Fitting a helical minibinder to a RidA family protein

The site on this target, a RidA family protein from Gammaproteobacteria, mixes hydrophobic side chains with charged and polar ones across helices and loops. A binder has to shield the oily parts from water while leaving each charge either solvated or paired. Every structure and binding outcome here is computed, and none is measured.

Target sequence: MYRRKNEKIINTKAAPAAIGPYSQGVSFGNLVMTSGQLPLDPTTMAFPEGGVREQTRQSLLNLKAVLEQSGASLDTVLKTTCFLAKMEDFSVFNEVYSEFFGDSGAPARSCIQAGKLPKEALVEIEAIAYIK

Starting binder, 84 residues: GKLSPSERAAVEKEARDARRAWRRSERDAKNAKKKVKKALKKIKGGSSKDRRERRILRIVLDHAIERYKYAKRHYRRLKARLAS

Predicted structure:
Amino acid sequence: MYRRKNEKIINTKAAPAAIGPYSQGVSFGNLVMTSGQLPLDPTTMAFPEGGVREQTRQSLLNLKAVLEQSGASLDTVLKTTCFLAKMEDFSVFNEVYSEFFGDSGAPARSCIQAGKLPKEALVEIEAIAYIK
Amino acid sequence: GKLSPSERAAVEKEARDARRAWRRSERDAKNAKKKVKKALKKIKGGSSKDRRERRILRIVLDHAIERYKYAKRHYRRLKARLAS
């Protein structure tokens, strides 16, 4: 027995490589959990130019990539957890978030201000999803 | 402004990295254009899901183009510092 039954490690070059002891995502059966997606460009490992708008977009594109590698998608997200460096950024964050999830059937969401995010990111987003 | 030898060496390294990033971003933008154009042809309906898919595809393309424009501008700024 070399690995757990029904468990898969999710890894894609379309999202930032893990920068510590974690996976980009893990699935168990049809359930998928992602790591928090920092707004790093997966090829440069740097933040996009701009502020919370550009960083939220990058984080959500990274999240989309991890979900799609697992066989899930934005359509099958059940819950997001969103961390902001500054709650003052919520309205701009929410505009971008709505571009990805604003249709009917949006996932459950928690959004909180963190003390400090890795690499001084302005945003970090994780998801729980399922594979149809 | 004038660069010391050590400052010039650092800017030269940054310029080499920036040129590679610019070339990668150009390739990525071309690939995104092809992928998005192909994917948009497959979306025929007007459902809310179809509208979201089209919206996200346009965001993917716009994002790749913005990355390319930034990388090109960044490289040009570094080259200008080396020429002065």

The binder docks through its second helix. Its Ile56, Ile59 and His63 rest on the target's helices, while its Lys49, Arg52, Arg55, Arg67 and Arg73 pair with acidic residues in the target's loops. Each trial modifies the best design so far, called the reference, and is compared with it.

In this binder, Asp28Pro + His63Phe + Tyr70Leu is predicted to reduce binding. Before the swaps, binder His63 hydrogen-bonds to target Gln58, binder Tyr70 lies against target Glu49, and binder Asp28 grazes target Thr43. Afterward, no reliable complex emerges. Phenylalanine cannot keep the hydrogen bond and proline may disturb the first helix, but their effects cannot be separated.

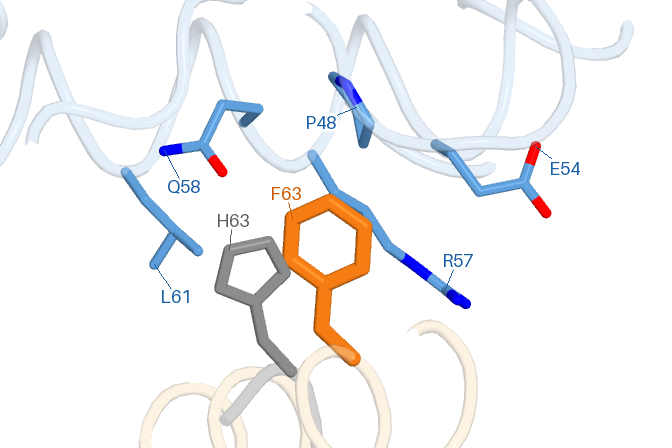
His63Phe near target Pro48, Glu54, Arg57, Gln58 and Leu61, with the old side chain gray, the new one orange and target residues blue. Each close-up shows one of several predicted models, with close polar atoms joined by dashes; only those that persist from model to model count as bonds in the text.

The next trial is Asp62Met; binding rises, per model. The aspartate has no consistent partner, whereas methionine lies against target Arg57, plausibly using the arginine's hydrocarbon stem as a packing surface. This variant becomes the reference.

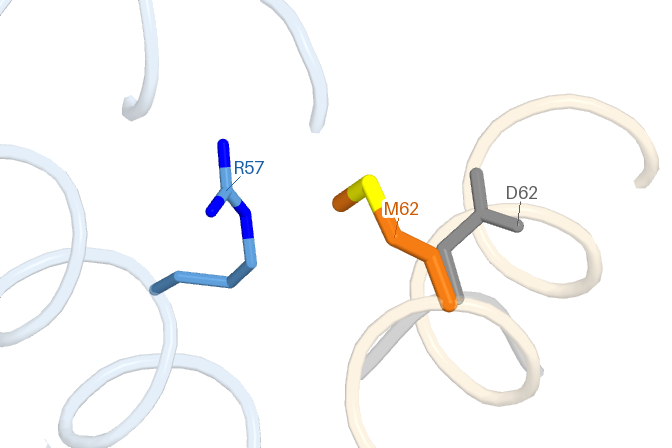
Asp62Met beside target Arg57.

With Arg52His + His63Phe + Tyr70Lys in place, the binder is predicted to fall far below the reference. Its position on the target becomes uncertain. Histidine, shorter and mostly neutral, is probably a poor substitute in the salt bridge from binder Arg52 to target Asp75, and position 63 again loses its ability to hydrogen-bond.

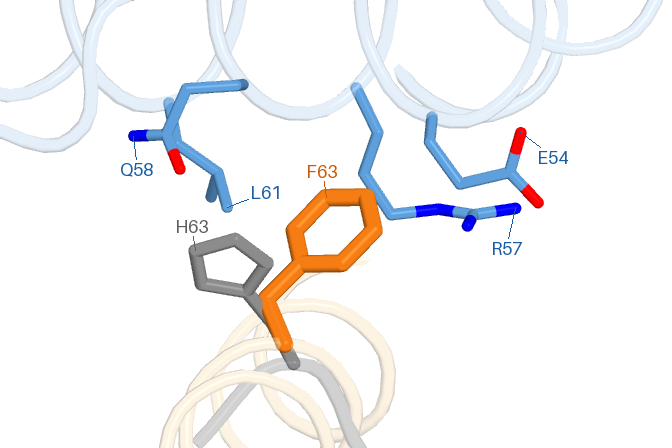
His63Phe overlaid on the earlier pose, near target Glu54, Arg57, Gln58 and Leu61.

In this binder, Asp28Asn reduces predicted binding. The aspartate has no lasting contact in this reference, and asparagine only brushes target Thr43. The contacts do not explain the loss.

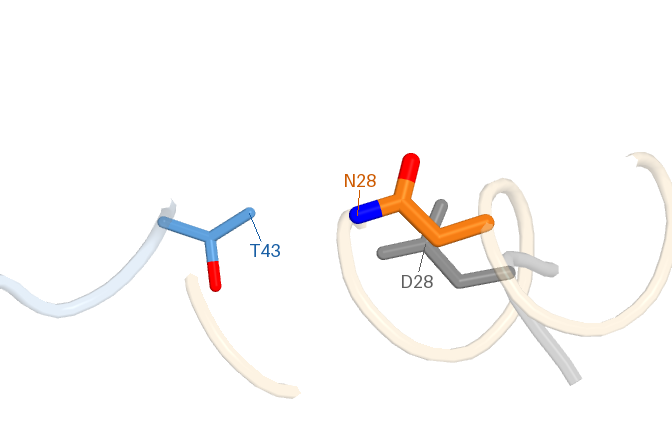
Asp28Asn beside target Thr43.

Next comes Ser48Tyr + Ile56Gln + His63Trp; binding drops sharply, per model. No dependable docking is found. Binder Ile56 normally nestles against target Lys64 and Phe100, so glutamine puts a polar group into hydrophobic packing. Tryptophan may also be too bulky beside target Gln58 and Leu61, though no swap is tested alone.

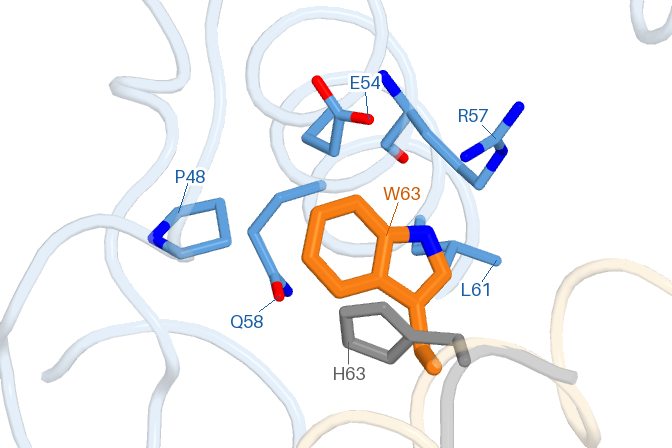
His63Trp overlaid on the earlier pose, near target Pro48, Arg57, Gln58 and Leu61.

With Arg73Tyr in place, the modelled binder appears to underperform the reference. Binder Arg73 forms a salt bridge with target Glu49, which neutral tyrosine cannot do, and the variant cannot be placed with confidence. That charge pair probably helps hold this version of the binder.

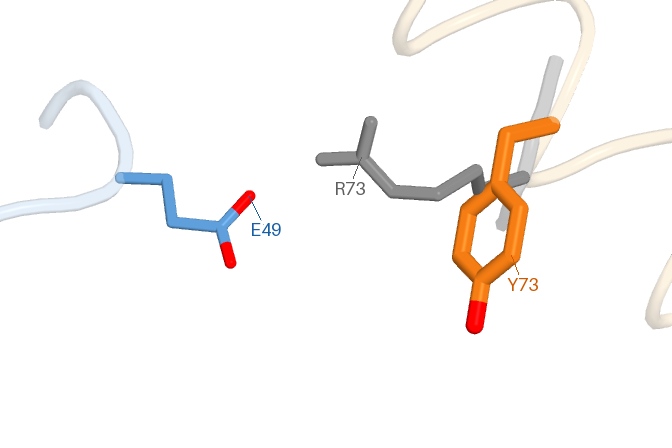
Arg73Tyr beside target Glu49.

In this binder, Ala21Val + Val60Glu + Tyr70Gly boosts predicted binding. Valine at 21 reaches from the first helix to target Thr44, which alanine does not engage. Position 60 exchanges a faint touch on target Leu61 for a salt bridge with target Lys64, while glycine gives up most of the tyrosine's contact with target Glu49. Either new contact could account for the gain, and all three swaps enter the reference.

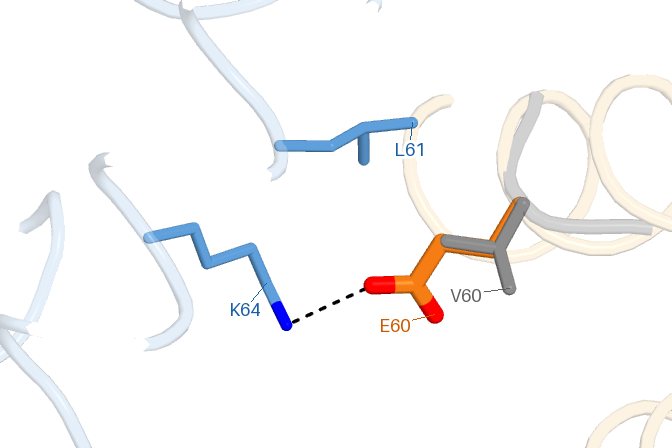
Val60Glu near target Leu61 and Lys64.

The following trial is Arg24Lys + Arg55Pro + Arg67Tyr; binding drops steeply, per model. In the reference, binder Arg55 hydrogen-bonds to the backbone of target Glu99 and pairs with target Asp103, and binder Arg67 engages target Asp41 and Thr43. The variant has no trustworthy placement. Proline is a natural suspect because it removes the charge and tends to break helices, but the trial does not isolate it.

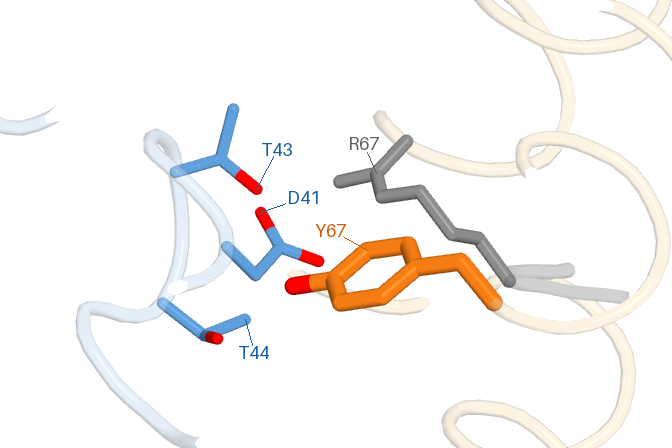
Arg67Tyr overlaid on the earlier pose, near target Asp41, Thr43 and Thr44.

With Arg52Glu + Met62Asp + Arg73Lys in place, the binder is expected to trail the reference badly. The prediction settles on no clear complex. Glutamate at 52 would face target Asp75, likely turning attraction into repulsion. Losing the methionine on target Arg57 and shortening the side chain that reaches target Glu49 could also contribute.

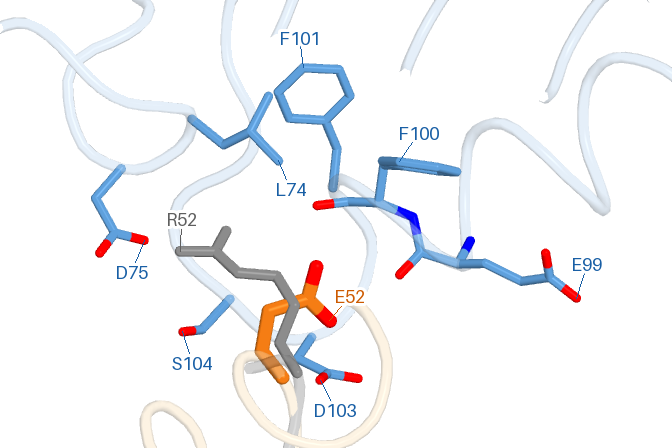
Arg52Glu overlaid on the earlier pose, near target Asp75, Glu99, Phe100 and Asp103.

In this binder, Ile59His greatly reduces predicted binding. Histidine touches the same target residues as isoleucine: Arg57, Glu99 and Phe100. Elsewhere, salt bridges even appear from binder Arg51 to target Asp103 and from binder Arg55 to target Glu99, though binder Val21 leaves target Thr44. The likely cost is burying a polar ring where a branched hydrocarbon fits, so keeping the same neighbors need not mean keeping the fit.

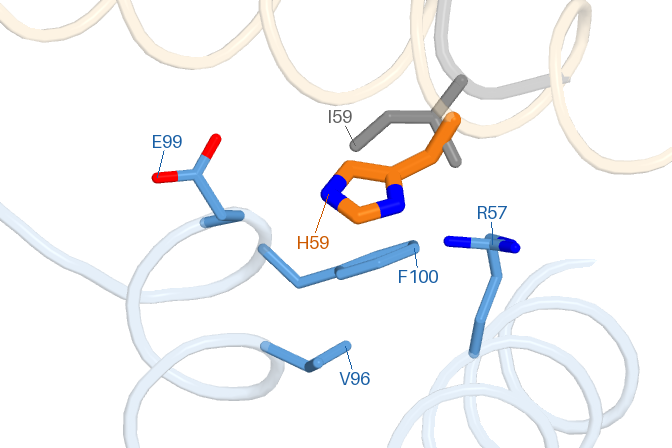
Ile59His among target Arg57, Val96, Glu99 and Phe100.

Next is Trp22Tyr; binding holds about steady, per model. Neither ring makes a consistent contact with the target, which fits the neutral result. The reference keeps tryptophan.

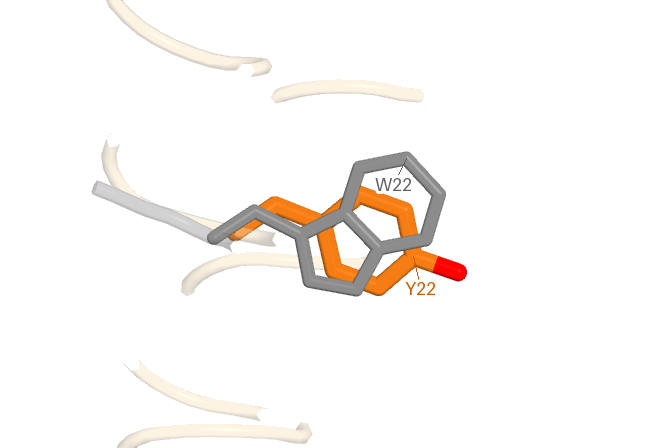
Trp22Tyr, with no target residue near enough to draw.

With Arg55Asn + Met62Phe + Arg67Lys in place, the modelled binder falls well short of the reference. Asparagine only skims target Glu99, losing both the backbone hydrogen bond and the salt bridge to target Asp103. Phenylalanine fails to take over the packing on target Arg57. Lysine still pairs with target Asp41 but drops the hydrogen bond to target Thr43. These losses may add up.

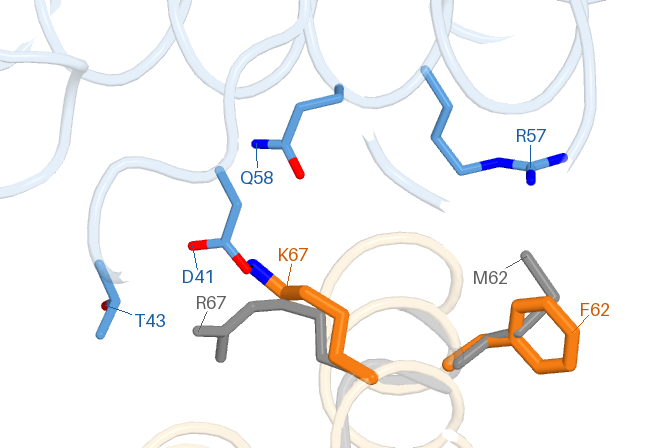
Arg67Lys and Met62Phe near target Asp41, Thr43, Arg57 and Gln58.

In this binder, Trp22Tyr + Glu60Ile + His63Asp is predicted to weaken binding severely. No convincing bound arrangement remains. Since Trp22Tyr is neutral alone, suspicion falls on the others: isoleucine cannot form a salt bridge with target Lys64, and aspartate would press a charge against target Leu61.

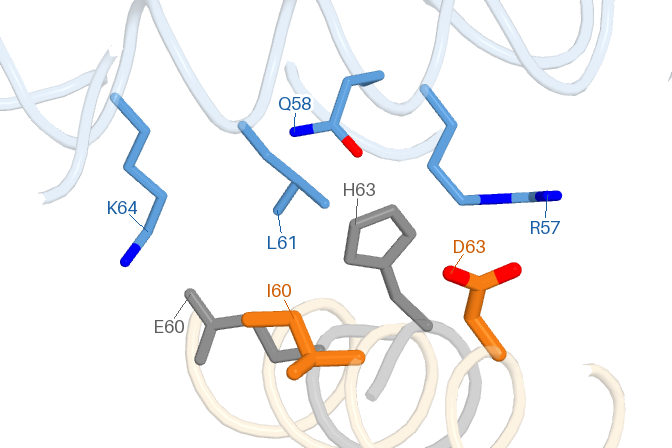
His63Asp and Glu60Ile near target Arg57, Gln58, Leu61 and Lys64.

The next swap is Met62Asp; binding stays roughly level, per model. The packing on target Arg57 disappears at no clear cost, although the opposite swap helps in the starting binder. Perhaps the contacts added since then make it dispensable. Methionine stays in the reference.

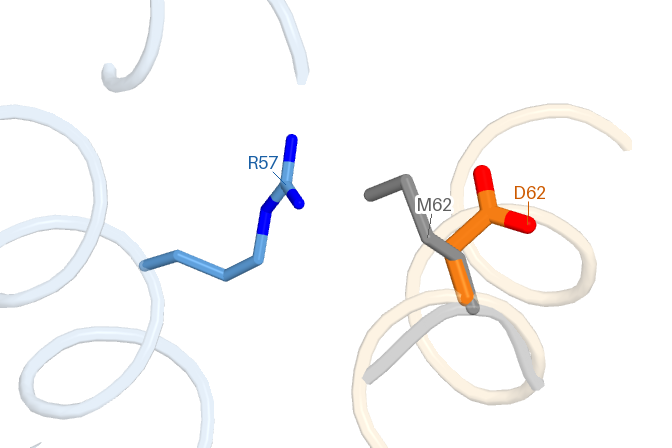
Met62Asp beside target Arg57.

With Ser48Ala in place, the binder appears to match the reference in predicted binding. Serine rests on target Asp103 and hydrogen-bonds to target Ser104, while alanine scarcely reaches either. Binder Val21 also slips off target Thr44. These contacts seem to count for little here, and the swap is not kept.

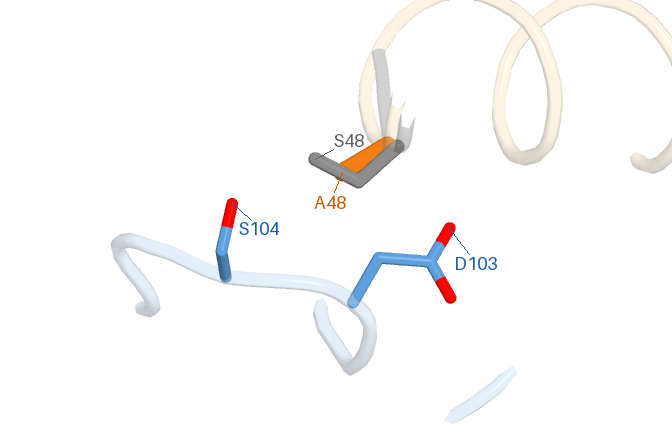
Ser48Ala near target Asp103 and Ser104.

In this binder, Arg67Phe greatly boosts predicted binding. Arginine offers a salt bridge to target Asp41 and a hydrogen bond to target Thr43. Phenylalanine instead settles against the target's Asp41, Ala46, Phe47 and Pro48. On the first helix, binder Val21 gains target Ala46 and binder Arg24 gains target Thr44. Covering this loop's nonpolar surface probably repays more than water-exposed charge pairs do. The gain comes even though binder Glu60 and Arg73 lose their salt bridges, binder Ser48 loses its hydrogen bond, and binder Asp28 approaches the like charge of target Asp41. The swap is kept.

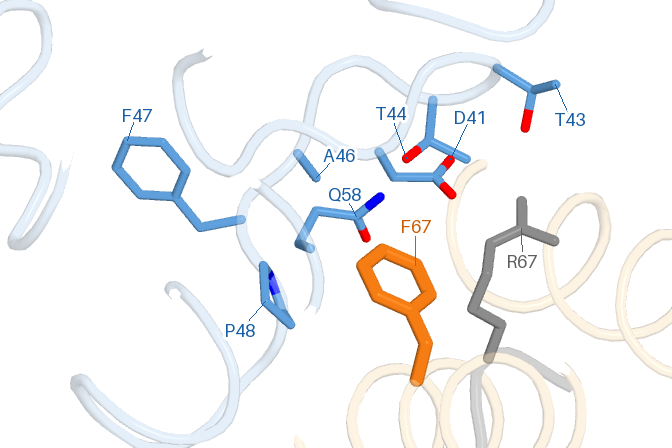
Arg67Phe near target Asp41, Thr43, Ala46, Phe47 and Pro48.

The best design carries Ala21Val + Val60Glu + Asp62Met + Arg67Phe + Tyr70Gly. Its interface is modelled with confidence, and its predicted binding is far better than at the start.

Final sequence: GKLSPSERAAVEKEARDARRVWRRSERDAKNAKKKVKKALKKIKGGSSKDRRERRILRIELMHAIEFYKGAKRHYRRLKARLAS

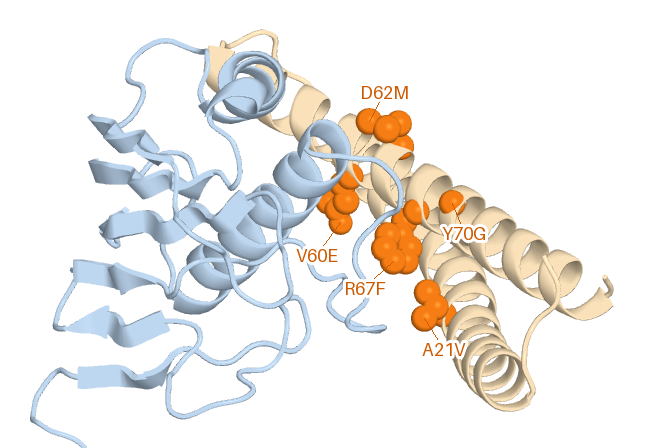
The final complex, with the target pale blue, the binder pale orange and the side chains that differ from the start as orange spheres.

The predictions favor a largely nonpolar stripe along the binder's second helix: branched hydrophobic side chains at 56 and 59 against target Phe100, and phenylalanine at 67 against target Ala46, Phe47 and Pro48. Between them, histidine at 63 combines packing with a hydrogen bond to target Gln58. At one end, binder arginines at 52 and 55 pair with target Asp75 and Asp103. At the other, binder Arg77 replaces Arg73 as the partner of target Glu49. Binder Val21 and Arg24 add packing around target Thr44, while positions 22, 48 and, in the later design, 62 tolerate the single swaps tried.

The evidence is most direct at binder positions 59 and 67, since 52, 55, 56 and 63 change only alongside other swaps. The predictions argue against polar residues at 56 and 59, replacing His63, an acid facing target Asp75, and proline within either helix.